# Reading a minibinder's interface with a DUF4124 protein

The starting design is a helical minibinder of 77 residues, set against a DUF4124 domain-containing protein from Oxalobacteraceae.

Target: MSVALFIPVAALAQYVWLDEKGVKQYSDMPPPPSVPTARILKQPGERARPAPDSTALDSNATAPKSLAEQNAEFKKRRMEQAEKEKKAAEEARLAAEKSKHCERTRSYLRALESGERIAQTDSSGDRTFLSDEQRERELREARKLAQDCK

Starting design: SALDARREFQRQFGGGSSADEGIDEAEMARQIRLLSRRDRRRAERLKRRMERNKKPVNIIRYMFAYRQALERRARRQ

Modelled complex:
Amino acid sequence: MSVALFIPVAALAQYVWLDEKGVKQYSDMPPPPSVPTARILKQPGERARPAPDSTALDSNATAPKSLAEQNAEFKKRRMEQAEKEKKAAEEARLAAEKSKHCERTRSYLRALESGERIAQTDSSGDRTFLSDEQRERELREARKLAQDCK
Amino acid sequence: SALDARREFQRQFGGGSSADEGIDEAEMARQIRLLSRRDRRRAERLKRRMERNKKPVNIIRYMFAYRQALERRARRQ
């Protein structure tokens, strides 16, 4: 009767890769063919390569942009994206308000043009119907208000 | 058809309560506070007229003025 010890494989794995969710996978077997080579972090026959120590760089070489310049560029891009998003949101709001106006105006025009009697409630709460003269005035006004819904 | 037009009209204008489809009064009030003084005063006057007299044309006038004011604000930005 053998007692099997379960040993976690993560520290001794021959392969390390990122799955589609971005989670590290550890295995002694090669990853599936669906895993592109760019997502394979460790494989046999290759020593783990530590990142170069950037704090040990000799200053004799022409340096790339400073950290301060990189941060300024990042902040600028963030501000530009936020402004673009704000402008897009305002344009969407304008489009939605135009749609609401045009829907209501078309609905009123269809009712006026339908020939059905249209009830209205005056300020005293009395229910009346549009006269033919009122209908004509309301048609002209509604058509005027609908001019930019074409 | 005439019945379809009547039903649509009553849906948009007949109840006057929470069935005011397409009108978000809280959002409109927020946006009106951010308009120029002239546009705000015009929008508030038309809103009061609409509340006292709920004829469909008064609702449409208010919505039209509100949309125009938003467009003027957007052009200034």
């Amino acid at each position: 009767m053998s007692v099997a010890l379960f040993i976690p494989v993560a520290a001794l794995a021959q392969y390390v890769w990122l799955d589609e969710k971005g989670v590290k996978q550890y295995s002694d077997m090669p990853p599936p063919p669906s895993v592109p080579t760019a997502r394979i972090l460790k494989q046999p026959g290759e020593r783990a390569r530590p990142a170069p120590d950037s704090t040990a760089l000799d200053s004799n070489a022409t340096a790339p942009k400073s950290l301060a310049e990189q941060n300024a560029e990042f902040k600028k891009r963030r501000m530009e994206q936020a402004e673009k998003e704000k402008k897009a949101a305002e344009e969407a709001r304008l489009a939605a308000e135009k749609s609401k106006h045009c829907e209501r105006t078309r609905s009123y025009l269809r009712a006026l043009e339908s020939g059905e009697r249209i009830a209205q409630t005056d300020s005293s709460g009395d229910r009346t119907f549009l006269s033919d003269e009122q209908r004509e005035r309301e048609l002209r006004e509604a058509r005027k208000l609908a001019q930019d819904c074409k | 058809s005439a019945l379809d037009a009547r039903r649509e009209f009553q849906r948009q204008f007949g109840g006057g309560s929470s069935a005011d489809e397409g009108i978000d009064e809280a959002e409109m009030a927020r946006q009106i506070r951010l308009l120029s003084r002239r546009d705000r005063r015009r929008a508030e006057r038309l809103k009061r007229r609409m509340e006292r007299n709920k004829k469909p044309v008064n609702i449409i006038r208010y919505m039209f003025a509100y949309r125009q004011a938003l467009e003027r604000r957007a052009r200034r930005q």

The binder's helix 1 lies across target Arg104, Tyr108 and Ala111, while its helix 4 runs past target Leu94, His101, Glu141 and Leu145. All structures and binding effects here come from computation rather than measurement. Each round mutates the working design, the best one so far.

## Helix 1, the loop beside target Arg104, and helix 4

Problem 1. If F9I and E21F were the only differences from the starting design, would binding remain the same?

Solution. Yes, predicted binding is about the same. In helix 1, Phe9 touches target Tyr108, Ala111 and Ile118, whereas the smaller Ile9 keeps only Ala111. Binder residue 21 loses its backbone hydrogen bond to target Arg104. New contacts from binder Phe13 and Met63 may compensate. Neither mutation is kept.

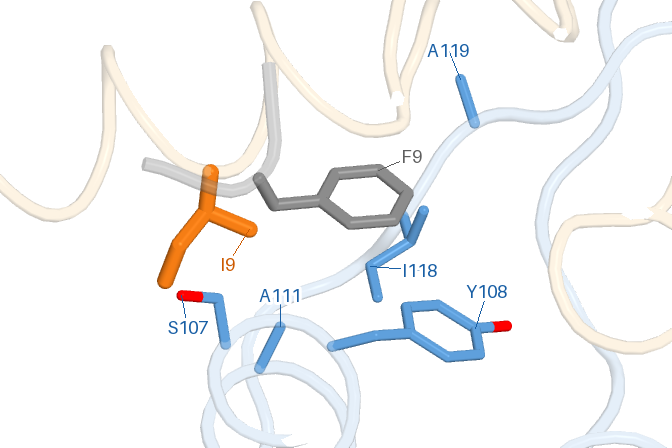
F9I, with the old side chain gray, the new one orange, and target residues including Tyr108, Ala111 and Ile118 blue. In every panel, a dashed line is a polar contact in that particular model; the discussion ignores those that don't recur across predictions.

Problem 2. Would G22Y compromise the binder's hold?

Solution. Yes, the predicted hold weakens. The binder's Gly22 grazes target Lys100 and Arg104, and the variant cannot be placed reliably. This loop may need glycine's flexibility or small size.

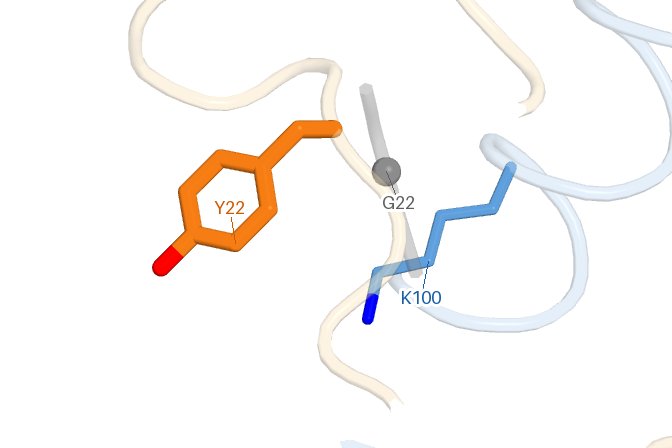
G22Y, overlaid on the earlier pose, near target Lys100.

Problem 3. Does E21D push affinity up or down?

Solution. Neither, by prediction. The shorter Asp21 preserves both the negative charge and the loop's backbone hydrogen bond to target Arg104. The binder keeps Glu21.

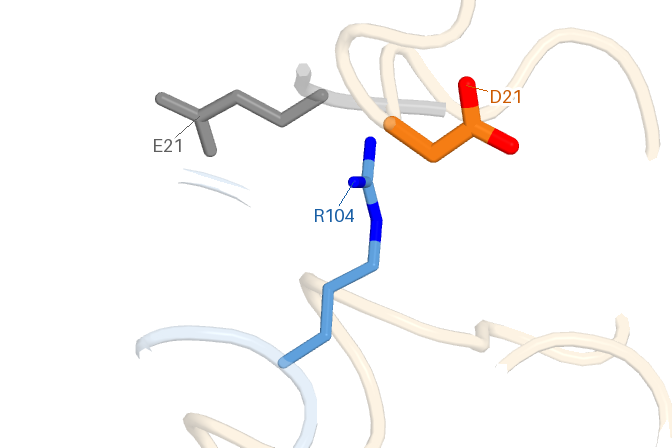
E21D beside target Arg104.

Problem 4. Is the version with Q12A and F64L a better binder?

Solution. No, it is predicted to be poorer. Helix 1's Gln12 rests against target Arg104, and helix 4's Phe64 against target His101 and Leu145. With both shortened, the pose is uncertain. Lost packing is plausible, but neither mutation can be blamed individually.

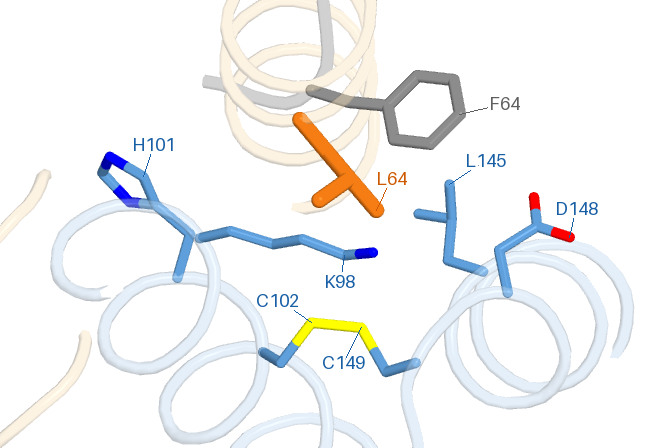
F64L among target His101, Cys102 and Leu145.

Problem 5. Would I60M be preferred for engaging the target?

Solution. No, the working design is expected to bind better. Helix 4's Ile60 nestles among target Thr105, Tyr108 and Leu145, and methionine yields no dependable placement. A compact, branched side chain may suit this spot better than a long, flexible one.

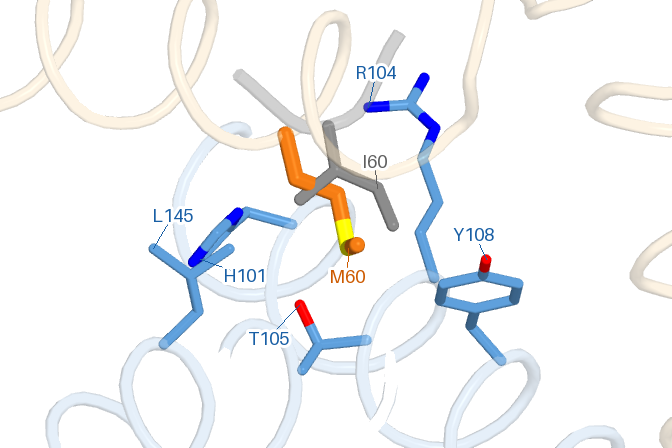
I60M among target Thr105, Tyr108 and Leu145.

Problem 6. With R67Y as the only difference, would binding stay the same?

Solution. No, predicted binding increases. Helix 4's Arg67 touches target Glu97 and Lys98 and forms a salt bridge with Asp148. Tyr67 gives up that bridge, but hydrogen-bonds to target Glu97 and lies against Glu97, Lys98 and His101. The pose shifts, bringing binder Ile60 and Met63 onto that histidine too. The ring probably offers a broader packing surface. R67Y is carried forward.

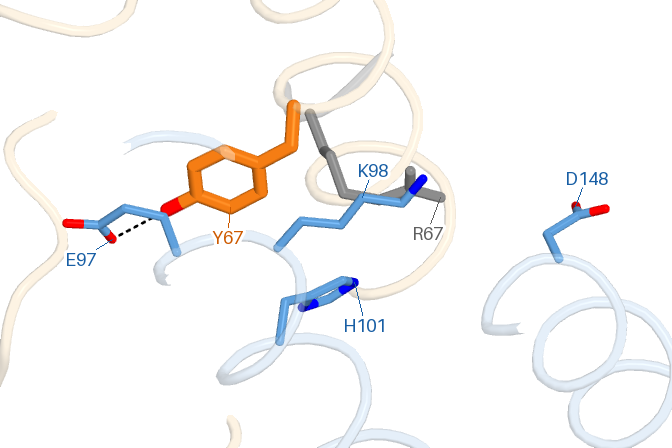
R67Y with target Glu97, Lys98, His101 and Asp148.

## Along helix 4, its preceding loop, and binder Phe13

Problem 7. Would Q12T with K55L loosen the binder's hold?

Solution. Yes, the modelled hold is far weaker. Binder Gln12 contacts target Arg104, while the loop residue Lys55 touches target Glu138 and sits near the like-charged Arg137. The variant has no trustworthy pose, and the two effects cannot be separated.

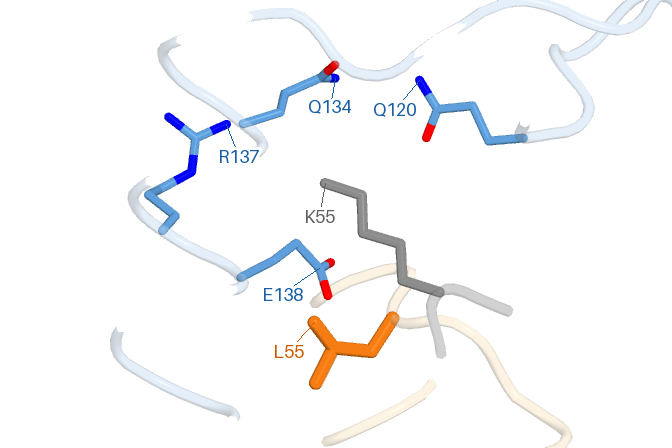
K55L, overlaid on the earlier pose, near target Arg137 and Glu138.

Problem 8. Which way does R75Y move affinity?

Solution. Down, by prediction. Near the end of helix 4, Arg75 makes a backbone hydrogen bond with target Lys87, whereas Tyr75 finds no lasting partner. Losing that tether may explain the decline.

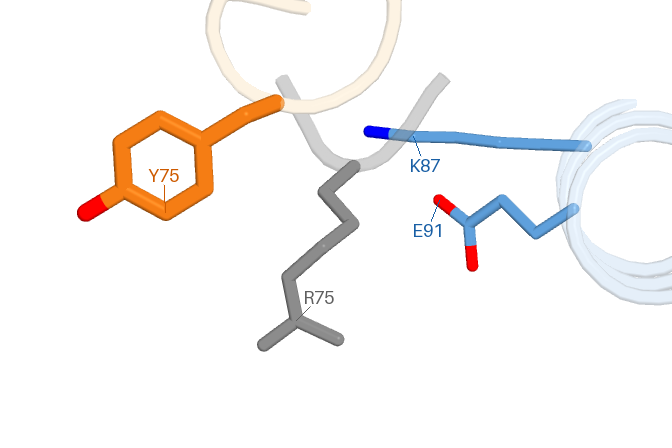
R75Y near target Lys87 and Glu91.

Problem 9. Does F13S make a better binder?

Solution. No, the two are computed to be on par. Helix 1's Phe13 leans on target Arg104, and serine makes no stable contact, so the ring apparently contributes little in this pose. Phe13 stays.

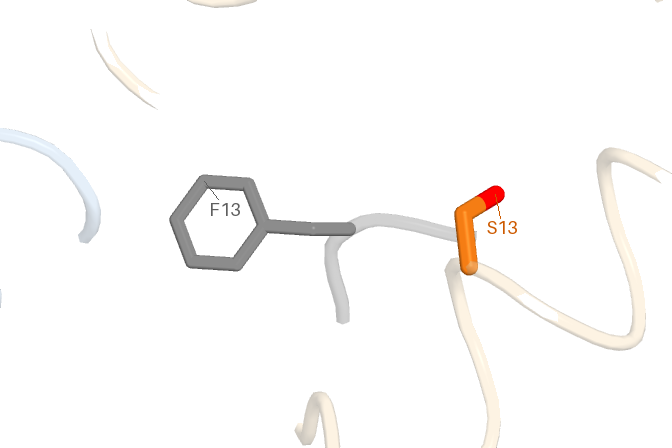
F13S, with the old binder overlaid on the new pose and no target residue close enough to draw.

Problem 10. Would R61M be preferred over the working design?

Solution. No, the working design is predicted to bind far better. Helix 4's Arg61 forms a salt bridge with target Glu141. Neutral methionine cannot, and the variant's placement is uncertain, suggesting that this charge pair anchors the helix.

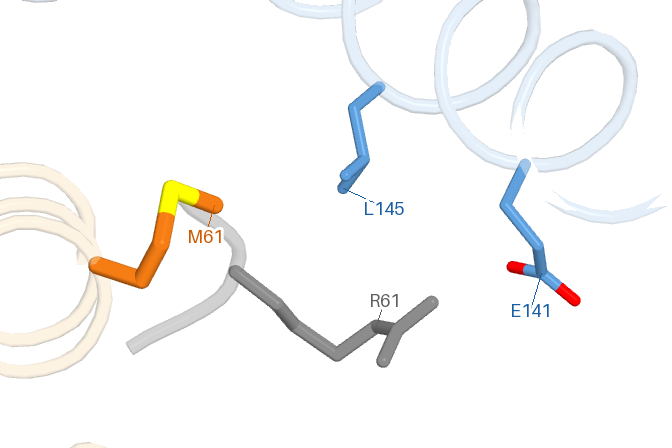
R61M, overlaid on the earlier pose, near target Glu141 and Leu145.

Problem 11. Would Y67K alone leave binding unchanged?

Solution. No, predicted binding falls sharply. Binder Tyr67 hydrogen-bonds to target Glu97 and covers Lys98 and His101, and no reliable pose emerges with lysine. Like the original arginine, lysine is flexible and positive, which probably suits the surface beside target Lys98 less than a neutral ring does.

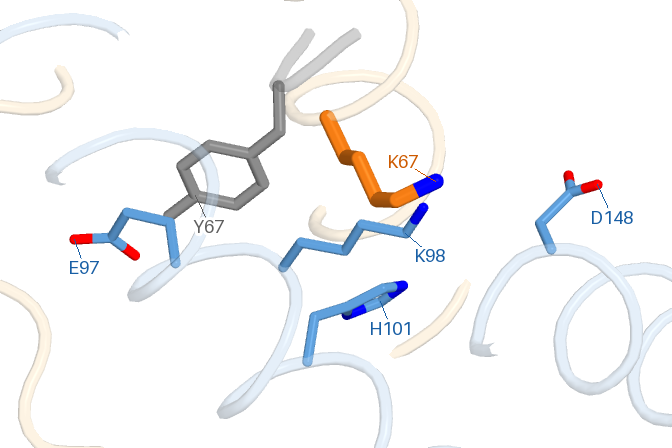
Y67K with target Glu97, Lys98 and His101.

Problem 12. Would K55T compromise the hold on the target?

Solution. Unlikely, as the predicted hold tightens greatly. Binder Lys55 touches target Glu138 but brings positive charge near Arg137, while Thr55 has no persistent contact. The binder shifts: its Ala2 meets target Ala111 and Glu116, and its Leu3 pairs backbone to backbone with target Ala119. Relief of repulsion may permit this, although leucine also removed the charge and fared badly alongside Q12T. K55T is carried forward.

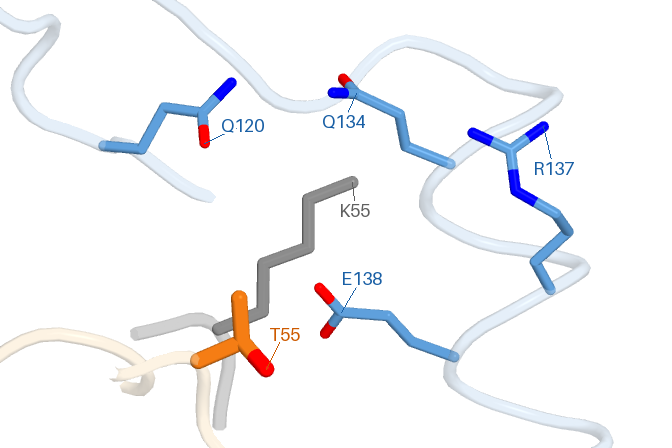
K55T near target Gln120, Arg137 and Glu138.

## Helix 1 and the target's strands

Problem 13. Does A5L raise or lower affinity?

Solution. It lowers predicted affinity. Helix 1's Ala5 sits against target Tyr108, whereas Leu5 only brushes target Ala111. The salt bridge from binder Asp4 to target Arg127 also disappears. The extra bulk may prevent the helix from seating closely.

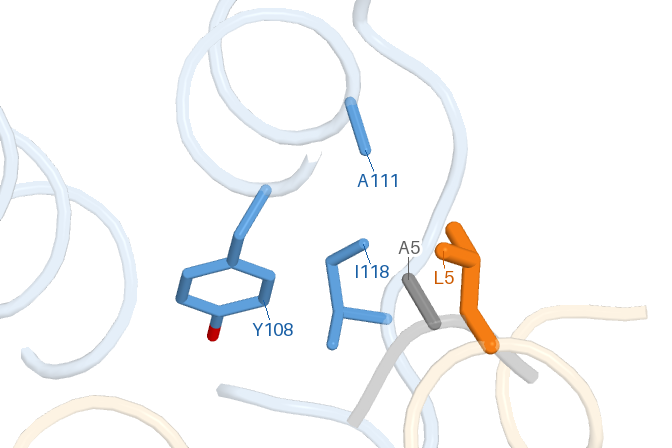
A5L near target Tyr108, Ala111 and Ile118.

Problem 14. Is the version with R6Y and R61L a better binder?

Solution. No, it is computed to be far poorer. Helix 1's Arg6 hydrogen-bonds to target Tyr108, touches Ile118, Gln120 and Leu130, and pairs with Glu138. In a shifted pose, Tyr6 meets target His101 and Arg104 instead. Binder Leu61 loses the bridge to target Glu141. Both salt bridges may matter, though only position 61 has been mutated alone.

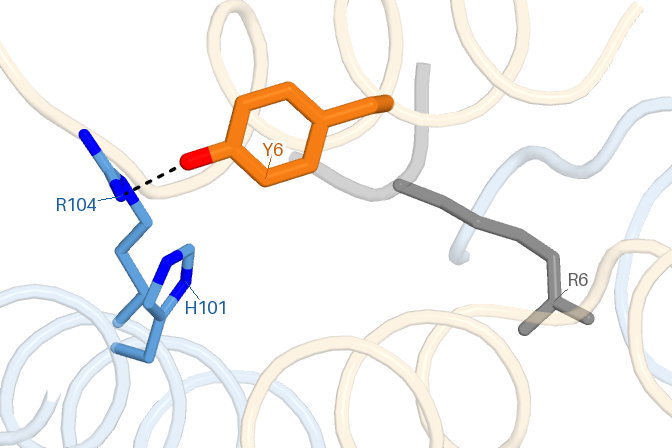
R6Y near target His101 and Arg104, with the old binder overlaid on the new pose.

Problem 15. Would Q10F with K54P be preferred for engaging the target?

Solution. Yes, it is predicted to bind better. Neither original residue engages the target consistently. Now helix 1's Phe10 lies against target Arg104, and the loop's Pro54 against target Ser123. Helix 1 resettles, trading its Ala2 and Leu3 contacts for others with target Thr121, Ser123 and Arg127. Added aromatic surface or a stiffer loop could be responsible, and both mutations are carried forward.

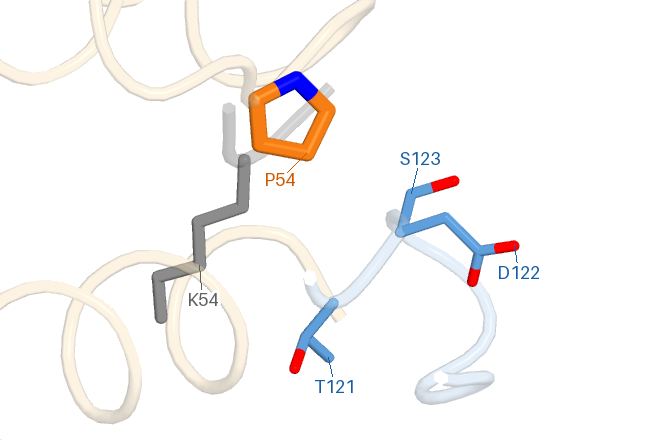
K54P near target Thr121, Asp122 and Ser123.

Problem 16. If only E8L and Q77R differed, would binding remain the same?

Solution. Yes, roughly, by prediction. Binder Leu8 trades glutamate's salt bridge with target Arg127 for packing against Ala119, Gln120 and that arginine. At the binder's tail, Arg77 loses glutamine's backbone hydrogen bond to target Lys87. Gains and losses may cancel, and neither mutation is kept.

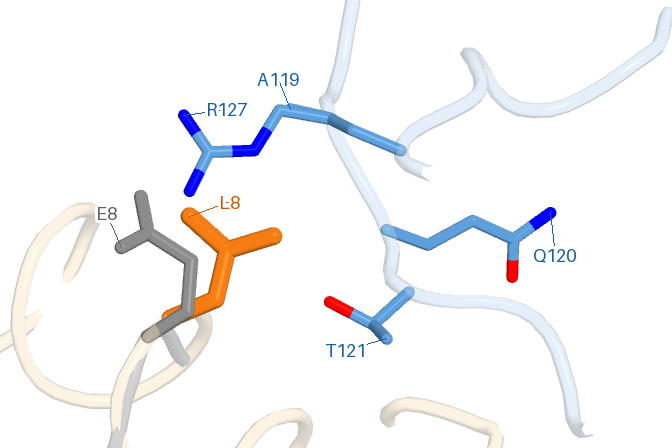
E8L near target Ala119, Gln120, Thr121 and Arg127.

Problem 17. Would F13L weaken the binder's hold?

Solution. Yes, the predicted loss is large. Binder Phe13 now covers target Ser107, Tyr108 and Ala111. Leu13 swaps target Ala111 for Arg104, and helix 1 loses contacts with target Thr121, Ser123 and Arg127. Serine was tolerated in an earlier pose, so the ring's importance seems to depend on how the helix sits.

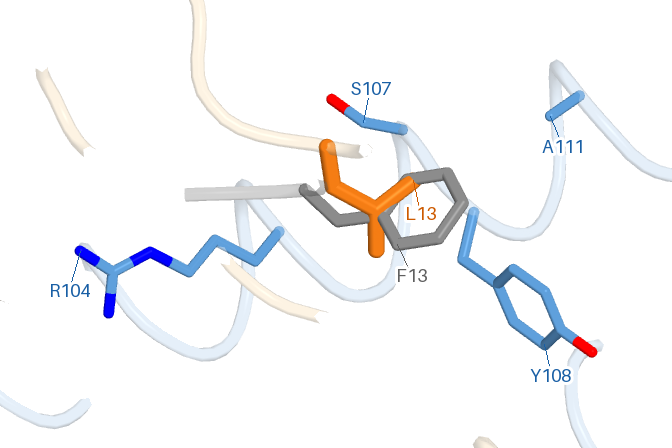
F13L among target Arg104, Ser107, Tyr108 and Ala111.

## Helix 4 against the target's helices

Problem 18. Does A74E push affinity up or down?

Solution. Neither direction is predicted. Binder Ala74 only skims the target. Glu74 gains a backbone hydrogen bond to target Lys87 and contact with Glu90 and Glu91, but repulsion from Glu90 may offset these. The binder keeps Ala74.

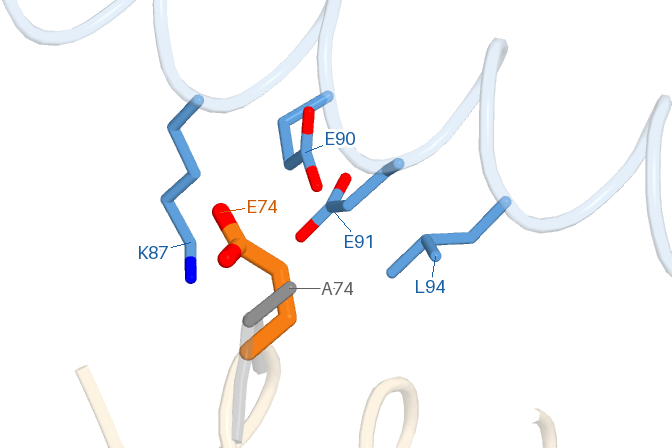
A74E near target Lys87, Glu90 and Glu91.

Problem 19. Is the I60L version a better binder?

Solution. No, the two are on par in the model. Binder Ile60 contacts target His101, Thr105 and Leu145, while Leu60 contacts target Arg104 and Thr105. Unlike methionine, leucine is branched, which may explain the tolerance, although the pose has also changed since that round. Ile60 stays.

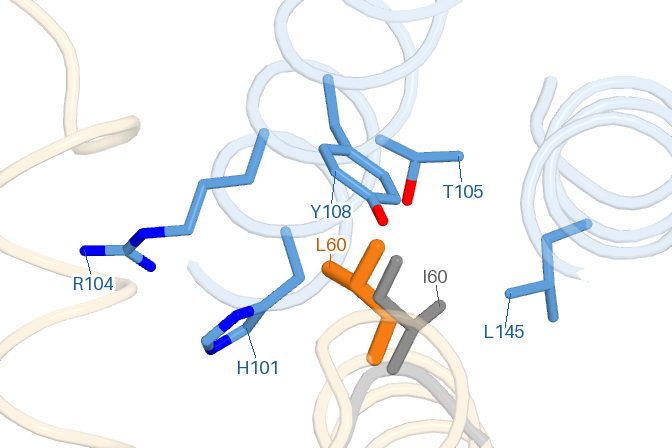
I60L among target His101, Arg104, Thr105 and Leu145.

## The whole interface

The best design overall carries Q10F, K54P, K55T and R67Y. It is predicted to bind far better than the start, with a confidently modelled interface.

Final design: SALDARREFFRQFGGGSSADEGIDEAEMARQIRLLSRRDRRRAERLKRRMERNPTPVNIIRYMFAYYQALERRARRQ

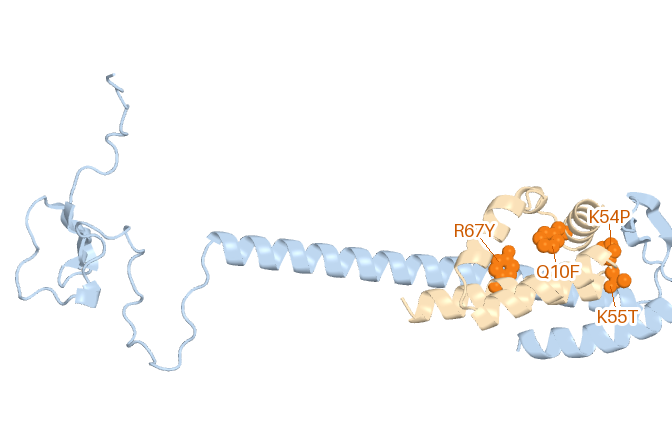
The final complex, with the target pale blue, the binder pale orange, and side chains that differ from the start as orange spheres.

On helix 4, the predictions favor an aromatic Tyr67 against target Glu97, Lys98 and His101, a positive Arg61 opposite target Glu141, and a branched hydrophobic residue at binder position 60. Binder Arg75 is worth retaining near target Lys87, as perhaps is Phe64, which was never mutated alone.

On helix 1, they favor a small residue at position 5 and, in the final pose, Phe13 against target Tyr108. Binder Phe10 and Pro54 are supported as a pair, and small, neutral threonine suits loop position 55.

They argue against positive side chains at binder positions 55 and 67, removing the charge at 61, methionine at 60, and a bulky ring in place of Gly22.